# Walking the Interface of an Antibody Fv Against a Variovorax Monooxygenase

The target is an antibiotic biosynthesis monooxygenase from Variovorax, possibly one domain of a longer protein. The binder is an antibody Fv, made of a VH and a VL chain.

Target sequence: MIIVTGHAIAREGADEAMQKLAVEHVLRSRAEPGCVSHEVCRDVQQPQRFVFVERWRDMAALQAHFQVEASRQFAKSMAQLSDGRPEMAIYQAEAVKLA

Starting design: VH: QVQLVQSGAEVKKPGASVKVSCKASGYNIGDYKLNWVRQAPGQGLEWMGWILPKHDAKNYAQKVQGRVTMTADTSTSTAYMDLRSLRSDDTAVYYCARIVVDTWNGGIDGMDVWGQGTTVTVSS VL: DIVMTQTPLSLSVTPGQPASISCKSSQSLLSSNGYNFLYWYLQKPGQPPQLLIYENSQPYSGVPDRFSGSGSGTDFTLKISRVEAEDVGIYYCMQGKTGPRTFGQGTKVEIK

Structure prediction before any mutation:
């Protein structure tokens, strides 16, 4: 399983636009082949900070997601609405089962 | 080829308004942040604000907040900066400038295409 | 607001000789991803500014290789390895990291 974490800080004047864009991206991404989950939240201690948590079946599914035109446009728009740069980290992960 | 062409010079009295136009060609004006920057005679550059029309997002410099409106008409590929309640210290050359958008690594606020500038003179 | 301070404010250079301009920011321009949100512009006489360097070290398309940017965090340098007559004008640094975009005061470069 591939886990993706990301965050972006809304630039002054961009908060509403970033929220709308993030929700649209999450809803669209959930319908893609190999998307296990895709979520966006606000950091309760920094409400302008948006946090993404994504789960993808494998790296091939994530790479296909990066090639979706709407996802490319999302990345371009997020970069313009962010203070600083959006950050992303990709992990190879295995679920730990508890009794 | 990306190009920004601005409206001509204006002479105004204190208290009047000015609306500077910036016509884009070679790209979709709605897709990228467009900045407005001014330069008073013999002075440095001062950022006034930006708009991103696709997302109805904007930010204005505190110094001009409440006196400025930045808009864009994508059907005519033209952006506008409307500055009201003009003062003598608003005398400047006003530039529109599009940002560079890197694929994901930067250039977000680097301004790669500039208009030729519009001289606005405010005198009594 | 991040204050950008340039030194020197004026520079006279013999053609073919190097030039160096310092830009210091009141806060770090370094992102968590290792980028510096620092930009260099040249304003030639009677022209709008033109982008030379983005992200501190990336030359913009068509910029001659004699222009280079270096530094990180709060201390940045623009170097011109061999100044040519076309390089005269006012050089500005700008930060793009946070808050209102702010410029240095400018450095006027002249040929002597």

Numbering runs sequentially along each chain. Binder residues are labelled VH or VL, and all other residues belong to the target. Every structure and binding effect below was computed by a model, not measured.

## The site

The target's surface here combined two helical stretches (Ala17 and Leu21; Lys76 to Leu81) with two loops (Arg11 to Ala14; Asp83 to Arg85) and Glu87 on a strand. Positive charge sat at Arg11, Lys76 and Arg85, and negative charge at Glu12, Asp83 and Glu87. Small and greasy residues such as Ala79 and Leu81 lay between them.

In the starting design, VH covered the helices and the Arg11 loop, with VH Asp109 forming a salt bridge to Arg11. VL held the other edge, where VL Glu55 paired with Arg85. Each variant below was compared with the parent sequence, meaning the best design up to that point.

## CDR-H1 and CDR-L1

The first variant carried VH Tyr32 to Leu and VL Phe37 to Tyr. VH Tyr32 had only grazed Lys76 and Gln80, while VL Phe37 lay against Gly84. The pair was predicted to bind more tightly and became the parent sequence. VH Leu32 still touched Gln80 lightly; VL Tyr37 kept its place on Gly84 and added a hydrogen bond to the backbone of Arg85. The polar hydroxyl that Phe lacks may have helped, though the two mutations were not separated.

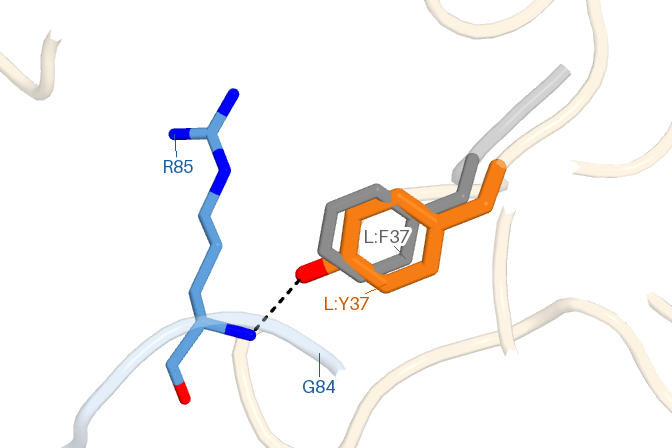
VL Phe37 to Tyr beside target residues Gly84 and Arg85, with the old side chain gray, the new one orange and the target blue. The close-ups each come from a single predicted structure, whose polar contacts are dashed; the description keeps to bonds found in a majority of the models.

The next variant combined VH Asn59 to Asp, VH Asp102 to Asn and VL Ser32 to Gly. VH Asn59 made slight contact with Glu12 and Gly13, VH Asp102 had no lasting contact, and VL Ser32 hydrogen-bonded to Glu87. This variant ranked worse in the predictions, so the parent sequence stood. The VL hydrogen bond was gone, VH Asn102 remained without a contact, and VH Asp59 now sat near Glu12, where two negative charges probably repelled each other.

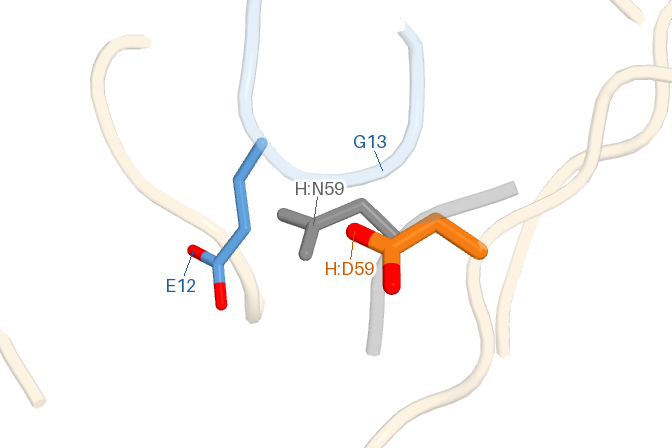
VH Asn59 to Asp near target residues Glu12 and Gly13.

## CDR-H3 and its CDR-L3 neighbor

VH Asp102 to Trp was then paired with VH Asn105 to Leu. VH Asp102 had no steady partner, and VH Asn105 rested on Arg85. The predicted effect was negative, and the parent sequence was kept. VH Trp102 did gain contact with Lys76 and Ala79, while VH Leu105 hardly reached Arg85. Losing the negative charge of Asp near a positively charged surface is one possible reason.

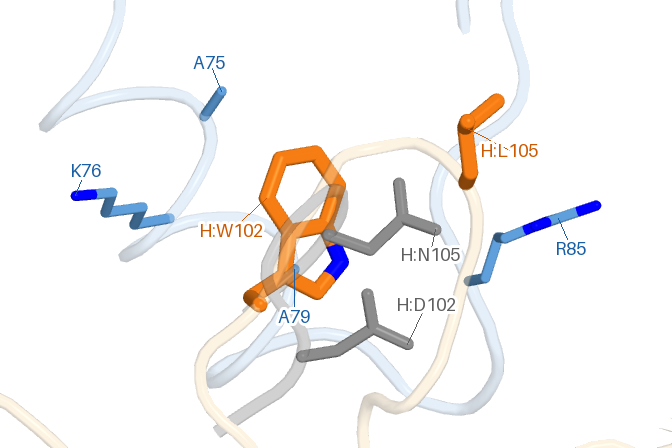
VH Asp102 to Trp and VH Asn105 to Leu, with target residues Ala75, Lys76, Ala79 and Arg85.

Another variant changed VH Asp109 to Glu and VL Thr98 to Lys. VH Asp109 held its salt bridge to Arg11, and VL Thr98 lightly touched Arg11 and Asp83. It was predicted to bind more weakly and was set aside. VH Glu109 preserved the salt bridge and VH Ile108 gained contact with Ala79, but VL Lys98 lost its contacts. A second positive charge near Arg11 may have been unwelcome.

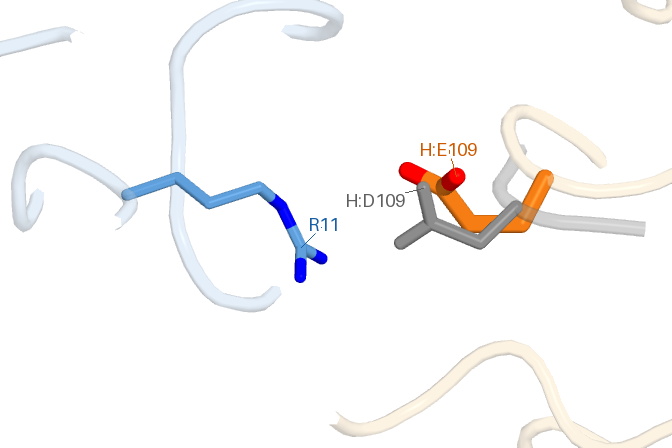
VH Asp109 to Glu near target residue Arg11.

## CDR-H2 and the tip of CDR-H3

VH Lys58 to Thr was tested alone. The lysine had only brushed Gly13. The variant was predicted to bind far more weakly, and the parent sequence remained. The model could not place VH Thr58 reliably, and the contacts do not explain so large a loss.

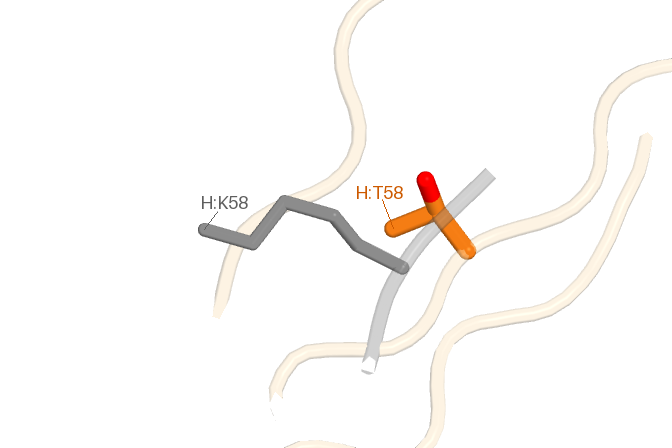
VH Lys58 to Thr, with no target residue close enough to be drawn.

Three mutations came next: VH Pro53 to Ser, VH Thr103 to Asp and VH Asn105 to Lys. The first two positions had no lasting contact, and VH Asn105 lay against Arg85. Together they ranked better in the predictions and were carried forward. Yet VH Ser53 and VH Asp103 gained no steady contact, and VH Lys105 touched Arg85 less than Asn had. The contacts leave the gain unexplained, and no single mutation can be credited.

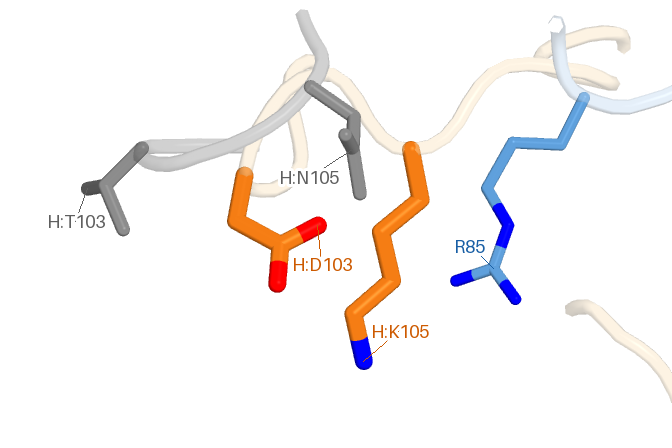
VH Asn105 to Lys and VH Thr103 to Asp near target residue Arg85.

## CDR-H1 and CDR-L3

VH Asp31 to Leu altered a residue whose backbone hydrogen-bonded to Gln80. The predicted effect was strongly negative, so this mutation was dropped. The backbone hydrogen bond survived and VH Leu31 settled against Gln73, but contacts disappeared elsewhere: VH Leu52 with Leu81, VH Asn59 with Glu12 and VL Asn33 with Glu87. A greasy side chain in place of a charged one probably suited this polar spot poorly.

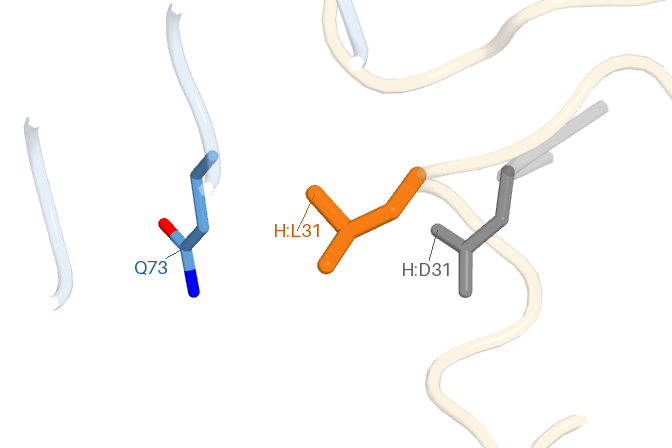
VH Asp31 to Leu near target residue Gln73.

VL Gly99 to Asn replaced a residue in faint contact with Glu12. The variant ranked worse in the predictions, leaving the parent sequence unchanged. VL Asn99 had no steady contact, and the whole pose shifted. VH Leu32 gained Lys76 and VL Tyr37 gained Arg11, while VH Leu52 lost Leu81, VH Asn59 lost Glu12 and VL Ser32 lost its hydrogen bond to Glu87. The bulk added to a glycine may have forced the shift.

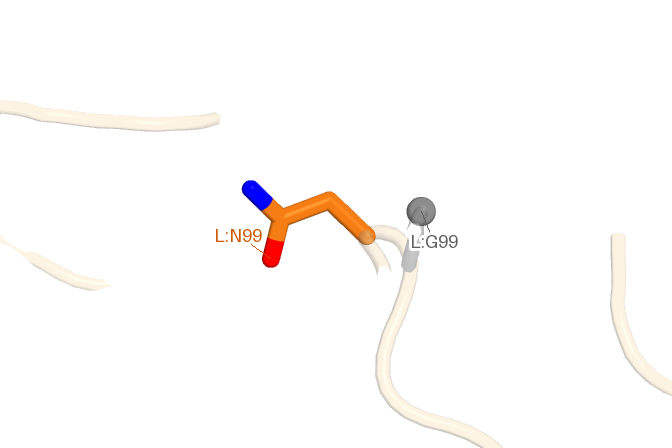
VL Gly99 to Asn, with the old binder laid onto the new pose and no target residue close enough to be drawn.

In the following variant, VH Leu32 became Glu and VL Lys97 became Leu. VH Leu32 had just reached Gln80, and VL Lys97 had touched Arg11 and Asp83 lightly. This variant was predicted to bind more tightly and became the new parent sequence. VH Glu32 formed a salt bridge with Lys76 and a hydrogen bond to Gln80, and VL Leu97 formed a backbone-to-backbone hydrogen bond with Gly84. VH Trp50 also reached Ala14, VH Lys54 hydrogen-bonded to Gln80 and VH Val101 met Ala79, although VH Lys33 lost its backbone hydrogen bond to Gln80 and VH Ile99 its contact there. Opposite charges at VH Glu32 and Lys76 offer a plausible reason, though the mutations came together.

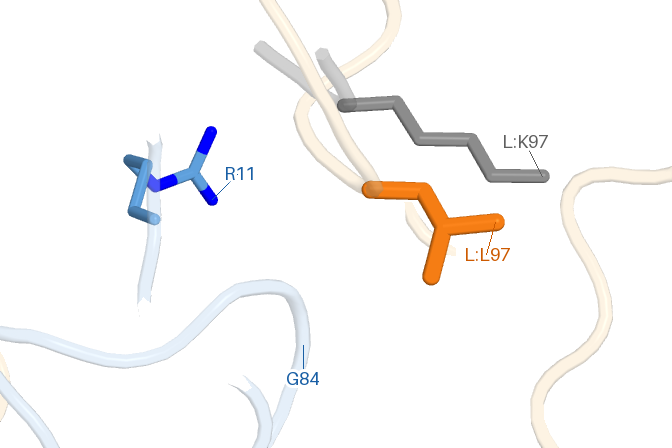
VL Lys97 to Leu near target residues Arg11 and Gly84.

## CDR-H3 over the helix, with CDR-H2 and CDR-L3

VH Val101 to Glu was combined with VH Asp103 to His. VH Val101 lay against Ala79 and Gln80, and VH Asp103 skimmed Lys76. The pair ranked far worse in the predictions and was not kept. VH Glu101 stayed on the same two residues, VH His103 moved onto Arg85, and VH Asp109 gained a salt bridge with Arg85, while VH Trp50 lost Ala14. Placing a charge against nonpolar Ala79 may have been costly.

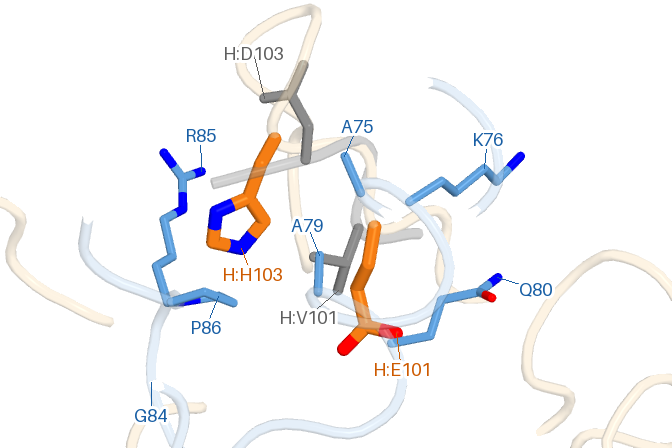
VH Val101 to Glu and VH Asp103 to His, with target residues including Lys76, Ala79, Gln80 and Arg85.

VH Lys58 to Thr returned, now alongside VL Thr98 to Lys. VH Lys58 again made faint contact with Gly13, while VL Thr98 now hydrogen-bonded to Asp83. The variant was predicted to bind far more weakly, and the parent sequence stayed. VH Thr58 still brushed Gly13, but VL Lys98 only grazed Arg11 and Asp83. VH Trp104 gained Ala75, VH Trp50 lost Ala14, and VL Gly99 lost its backbone hydrogen bond to Arg11. Like charges at VL Lys98 and Arg11 may have contributed.

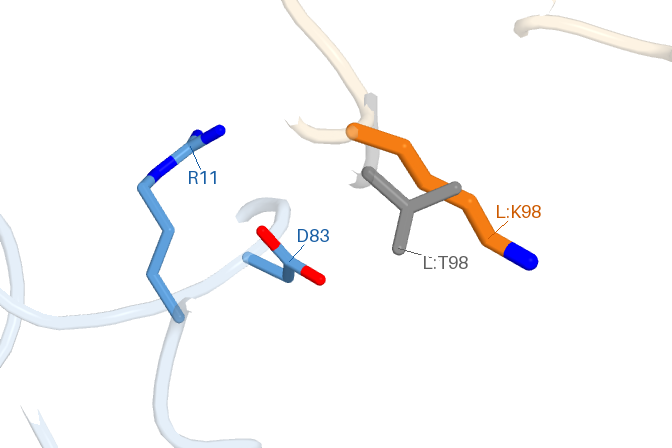
VL Thr98 to Lys near target residues Arg11 and Asp83.

VH Ile108 to Leu was a single mutation at a residue without steady contact. It was predicted to bind more tightly and replaced the parent sequence. VH Leu108 now lay against Ala79, Gly84 and Arg85, VH Trp104 joined it on Ala79 and Arg85, and VL Arg101 formed a salt bridge with Asp83. Backbone hydrogen bonds from VL Gly96 and VL Gly99 to Arg11, and between VL Leu97 and Gly84, were lost. Since Ile and Leu are equally greasy, the different branching probably mattered.

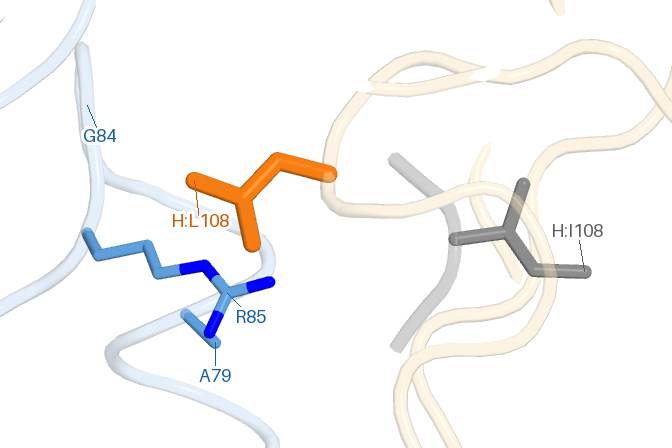
VH Ile108 to Leu near target residues Ala79, Gly84 and Arg85, with the old binder laid onto the new pose.

## The charged edges and the CDR-H3 base

VH Glu32 to Gln came with VL Ser32 to Lys. VH Glu32 held Lys76 by a salt bridge and Gln80 by a hydrogen bond; VL Ser32 hydrogen-bonded to Glu87. The predicted effect was strongly negative, and neither mutation was retained. VH Gln32 merely touched Gln80, and VL Lys32 only brushed Gln46. VH Lys33 regained a backbone hydrogen bond to Gln80 but no longer lay against it, VH Lys54 lost its hydrogen bond there, and VH Trp104 left Ala79. Neutral Gln cannot pair with the charge on Lys76, a likely part of the loss.

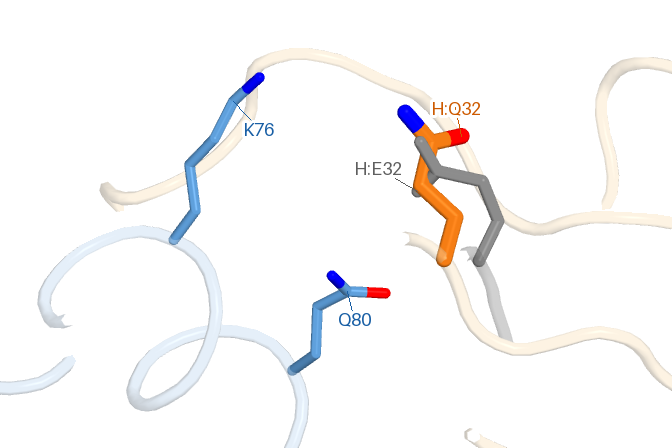
VH Glu32 to Gln near target residues Lys76 and Gln80.

The next variant held VH Leu108 to Asn, VH Asp109 to Tyr and VL Ser32 to Phe. These residues had covered Ala79, Gly84 and Arg85, paired with Arg11, and hydrogen-bonded to Glu87, respectively. It ranked worse in the predictions and was discarded. VH Asn108 and VH Tyr109 had no lasting contact, while VL Phe32 lay against His7 and Glu87. VH Trp50 gained Gly13, and VL Gly96 and VL Leu97 gained backbone hydrogen bonds to Arg11, but VH Trp104 lost Ala79 and Arg85, and VL Arg101 lost Asp83. The missing negative charge opposite Arg11 may explain some of this.

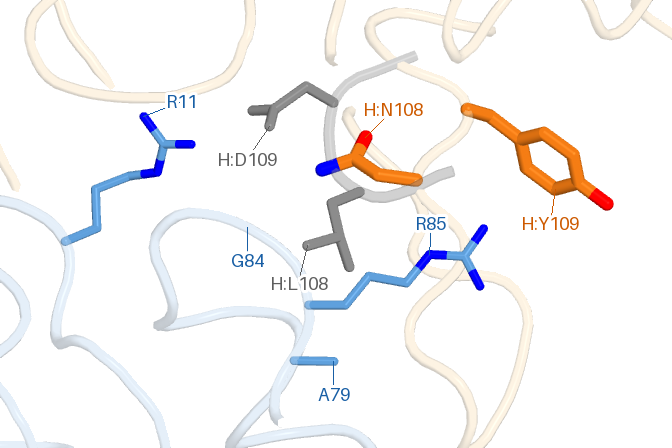
VH Leu108 to Asn and VH Asp109 to Tyr, with target residues Arg11, Ala79, Gly84 and Arg85.

VH Leu108 to Gly was joined by VL Leu97 to Ile. VH Leu108 had its three-residue contact, and VL Leu97 touched Asp83 and Gly84 lightly. The variant was predicted to bind more weakly, so the parent sequence held. VL Ile97 kept the same light touch, but VH Gly108 made no steady contact and VH Trp104 again lost Ala79 and Arg85. New hydrogen bonds, from VH Trp50 to the backbone of Glu12 and from the backbone of VH Lys105 to Arg85, did not offset this. Glycine has no side chain with which to cover the surface, a probable factor.

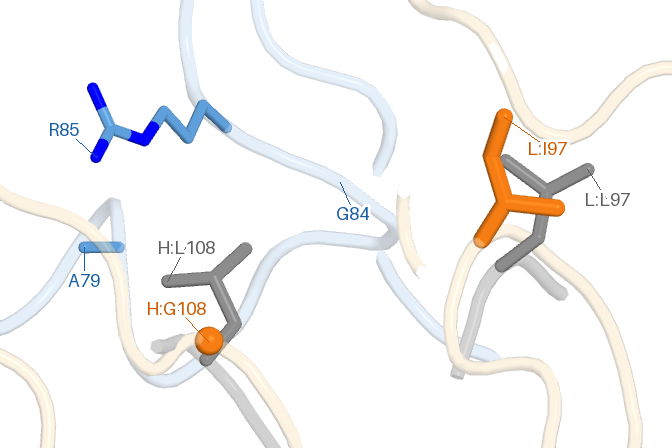
VH Leu108 to Gly and VL Leu97 to Ile near target residues Ala79, Gly84 and Arg85.

VH Ile29 to Val, VH Lys33 to Pro and VH Leu108 to Ile were then made together. VH Ile29 had no steady contact; VH Lys33 lay on Gln80 and hydrogen-bonded to its backbone, despite sitting near like-charged Arg11; VH Leu108 covered its usual three residues. The predicted effect was negative, and the parent sequence was retained. VH Pro33 stayed on Gln80, but VH Val29 and VH Ile108 had no lasting contact. VH Trp50 gained a hydrogen bond to the backbone of Glu12, VH His55 gained Leu81 and VH Ala57 gained Ala14, whereas VH Trp104 lost Ala79 and Arg85, and VL Thr98 lost its hydrogen bond to Asp83. Proline's side chain cannot replace the hydrogen bond made by lysine's, which may have added to the loss.

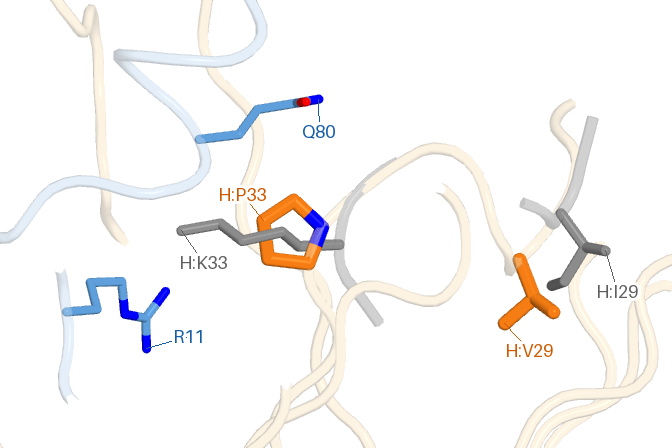
VH Lys33 to Pro and VH Ile29 to Val near target residues Arg11 and Gln80.

## CDR-H2 against the small residues

VH Ala57 to Asp changed a residue that lightly touched Gly13, Ala14, Ala17 and Leu81. It was predicted to bind far more weakly and was not carried forward. VH Asp57 formed a salt bridge with Arg11, yet the pose shifted. VH His55 exchanged Leu21 for Leu81, VH Trp104 moved onto Phe66 and Ala75, VH Glu32 lost its hydrogen bond to Gln80, and VH Trp50 lost Ala14. A larger, charged side chain probably fitted poorly among these small, mostly nonpolar neighbors.

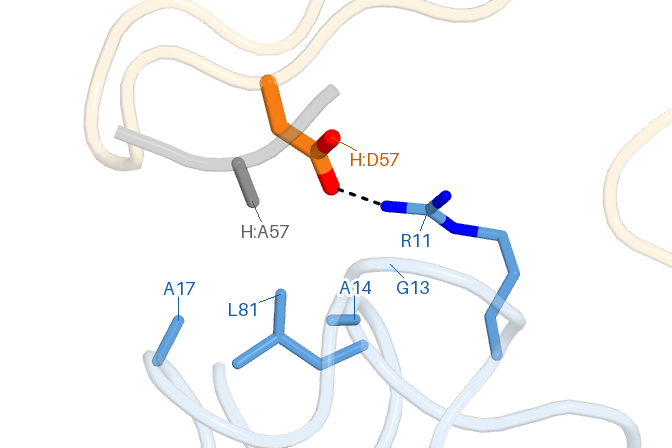
VH Ala57 to Asp, with target residues Arg11, Gly13, Ala14, Ala17 and Leu81.

## The final design

The best design overall was the variant that introduced VH Leu108. It differed from the start at VH Glu32, Ser53, Asp103, Lys105 and Leu108, and at VL Tyr37 and Leu97. It was predicted to bind far more tightly than the starting design, with a confidently modelled interface, but whether it truly binds is unknown.

Final design: VH: QVQLVQSGAEVKKPGASVKVSCKASGYNIGDEKLNWVRQAPGQGLEWMGWILSKHDAKNYAQKVQGRVTMTADTSTSTAYMDLRSLRSDDTAVYYCARIVVDDWKGGLDGMDVWGQGTTVTVSS VL: DIVMTQTPLSLSVTPGQPASISCKSSQSLLSSNGYNYLYWYLQKPGQPPQLLIYENSQPYSGVPDRFSGSGSGTDFTLKISRVEAEDVGIYYCMQGLTGPRTFGQGTKVEIK

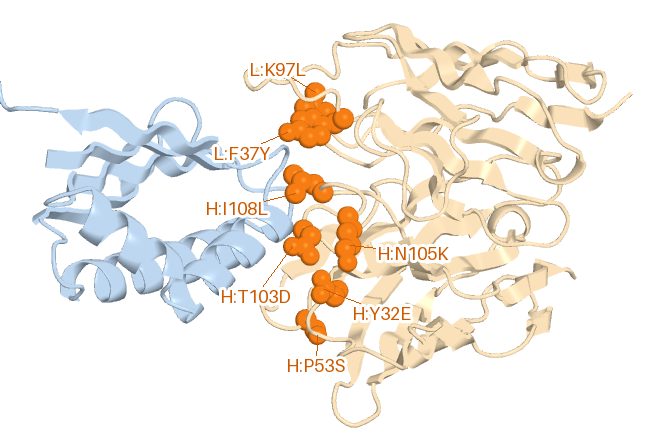
The whole final complex, with the target pale blue, the binder pale orange and the side chains that differ from the start shown as orange spheres.

## What this target wants from a binder

The predictions favor negative charge opposite the target's positive residues. VH Glu32 faced Lys76, VH Asp109 faced Arg11 and VL Glu55 faced Arg85. Replacing VH Glu32 with neutral Gln, or VH Asp109 with Tyr, accompanied losses, though always alongside other mutations. Even VH Glu109, which kept its salt bridge, sat in a lower-ranked pair.

Over Ala79, Gly84 and Arg85, they favor leucine at VH 108. The change from Ile was isolated, and the Asn, Gly and Ile variants all lost the contact, although each carried companions. VH Trp104 reached Ala79 and Arg85 only when VH Leu108 was present.

On the VL side, a small polar Ser at VL 32 suited Glu87 better than Gly, Lys or Phe in the combinations tried, and VL Tyr37 was favored beside Gly84 and Arg85. VL Thr98 is best left alone, since Lys there appeared only in lower-ranked pairs.

The clearest warnings come from single mutations: avoid Leu at VH 31, Thr at VH 58, Asp at VH 57 and Asn at VL 99. The case of VH Asp57 carries a broader lesson: one new salt bridge need not repay a disturbed fit.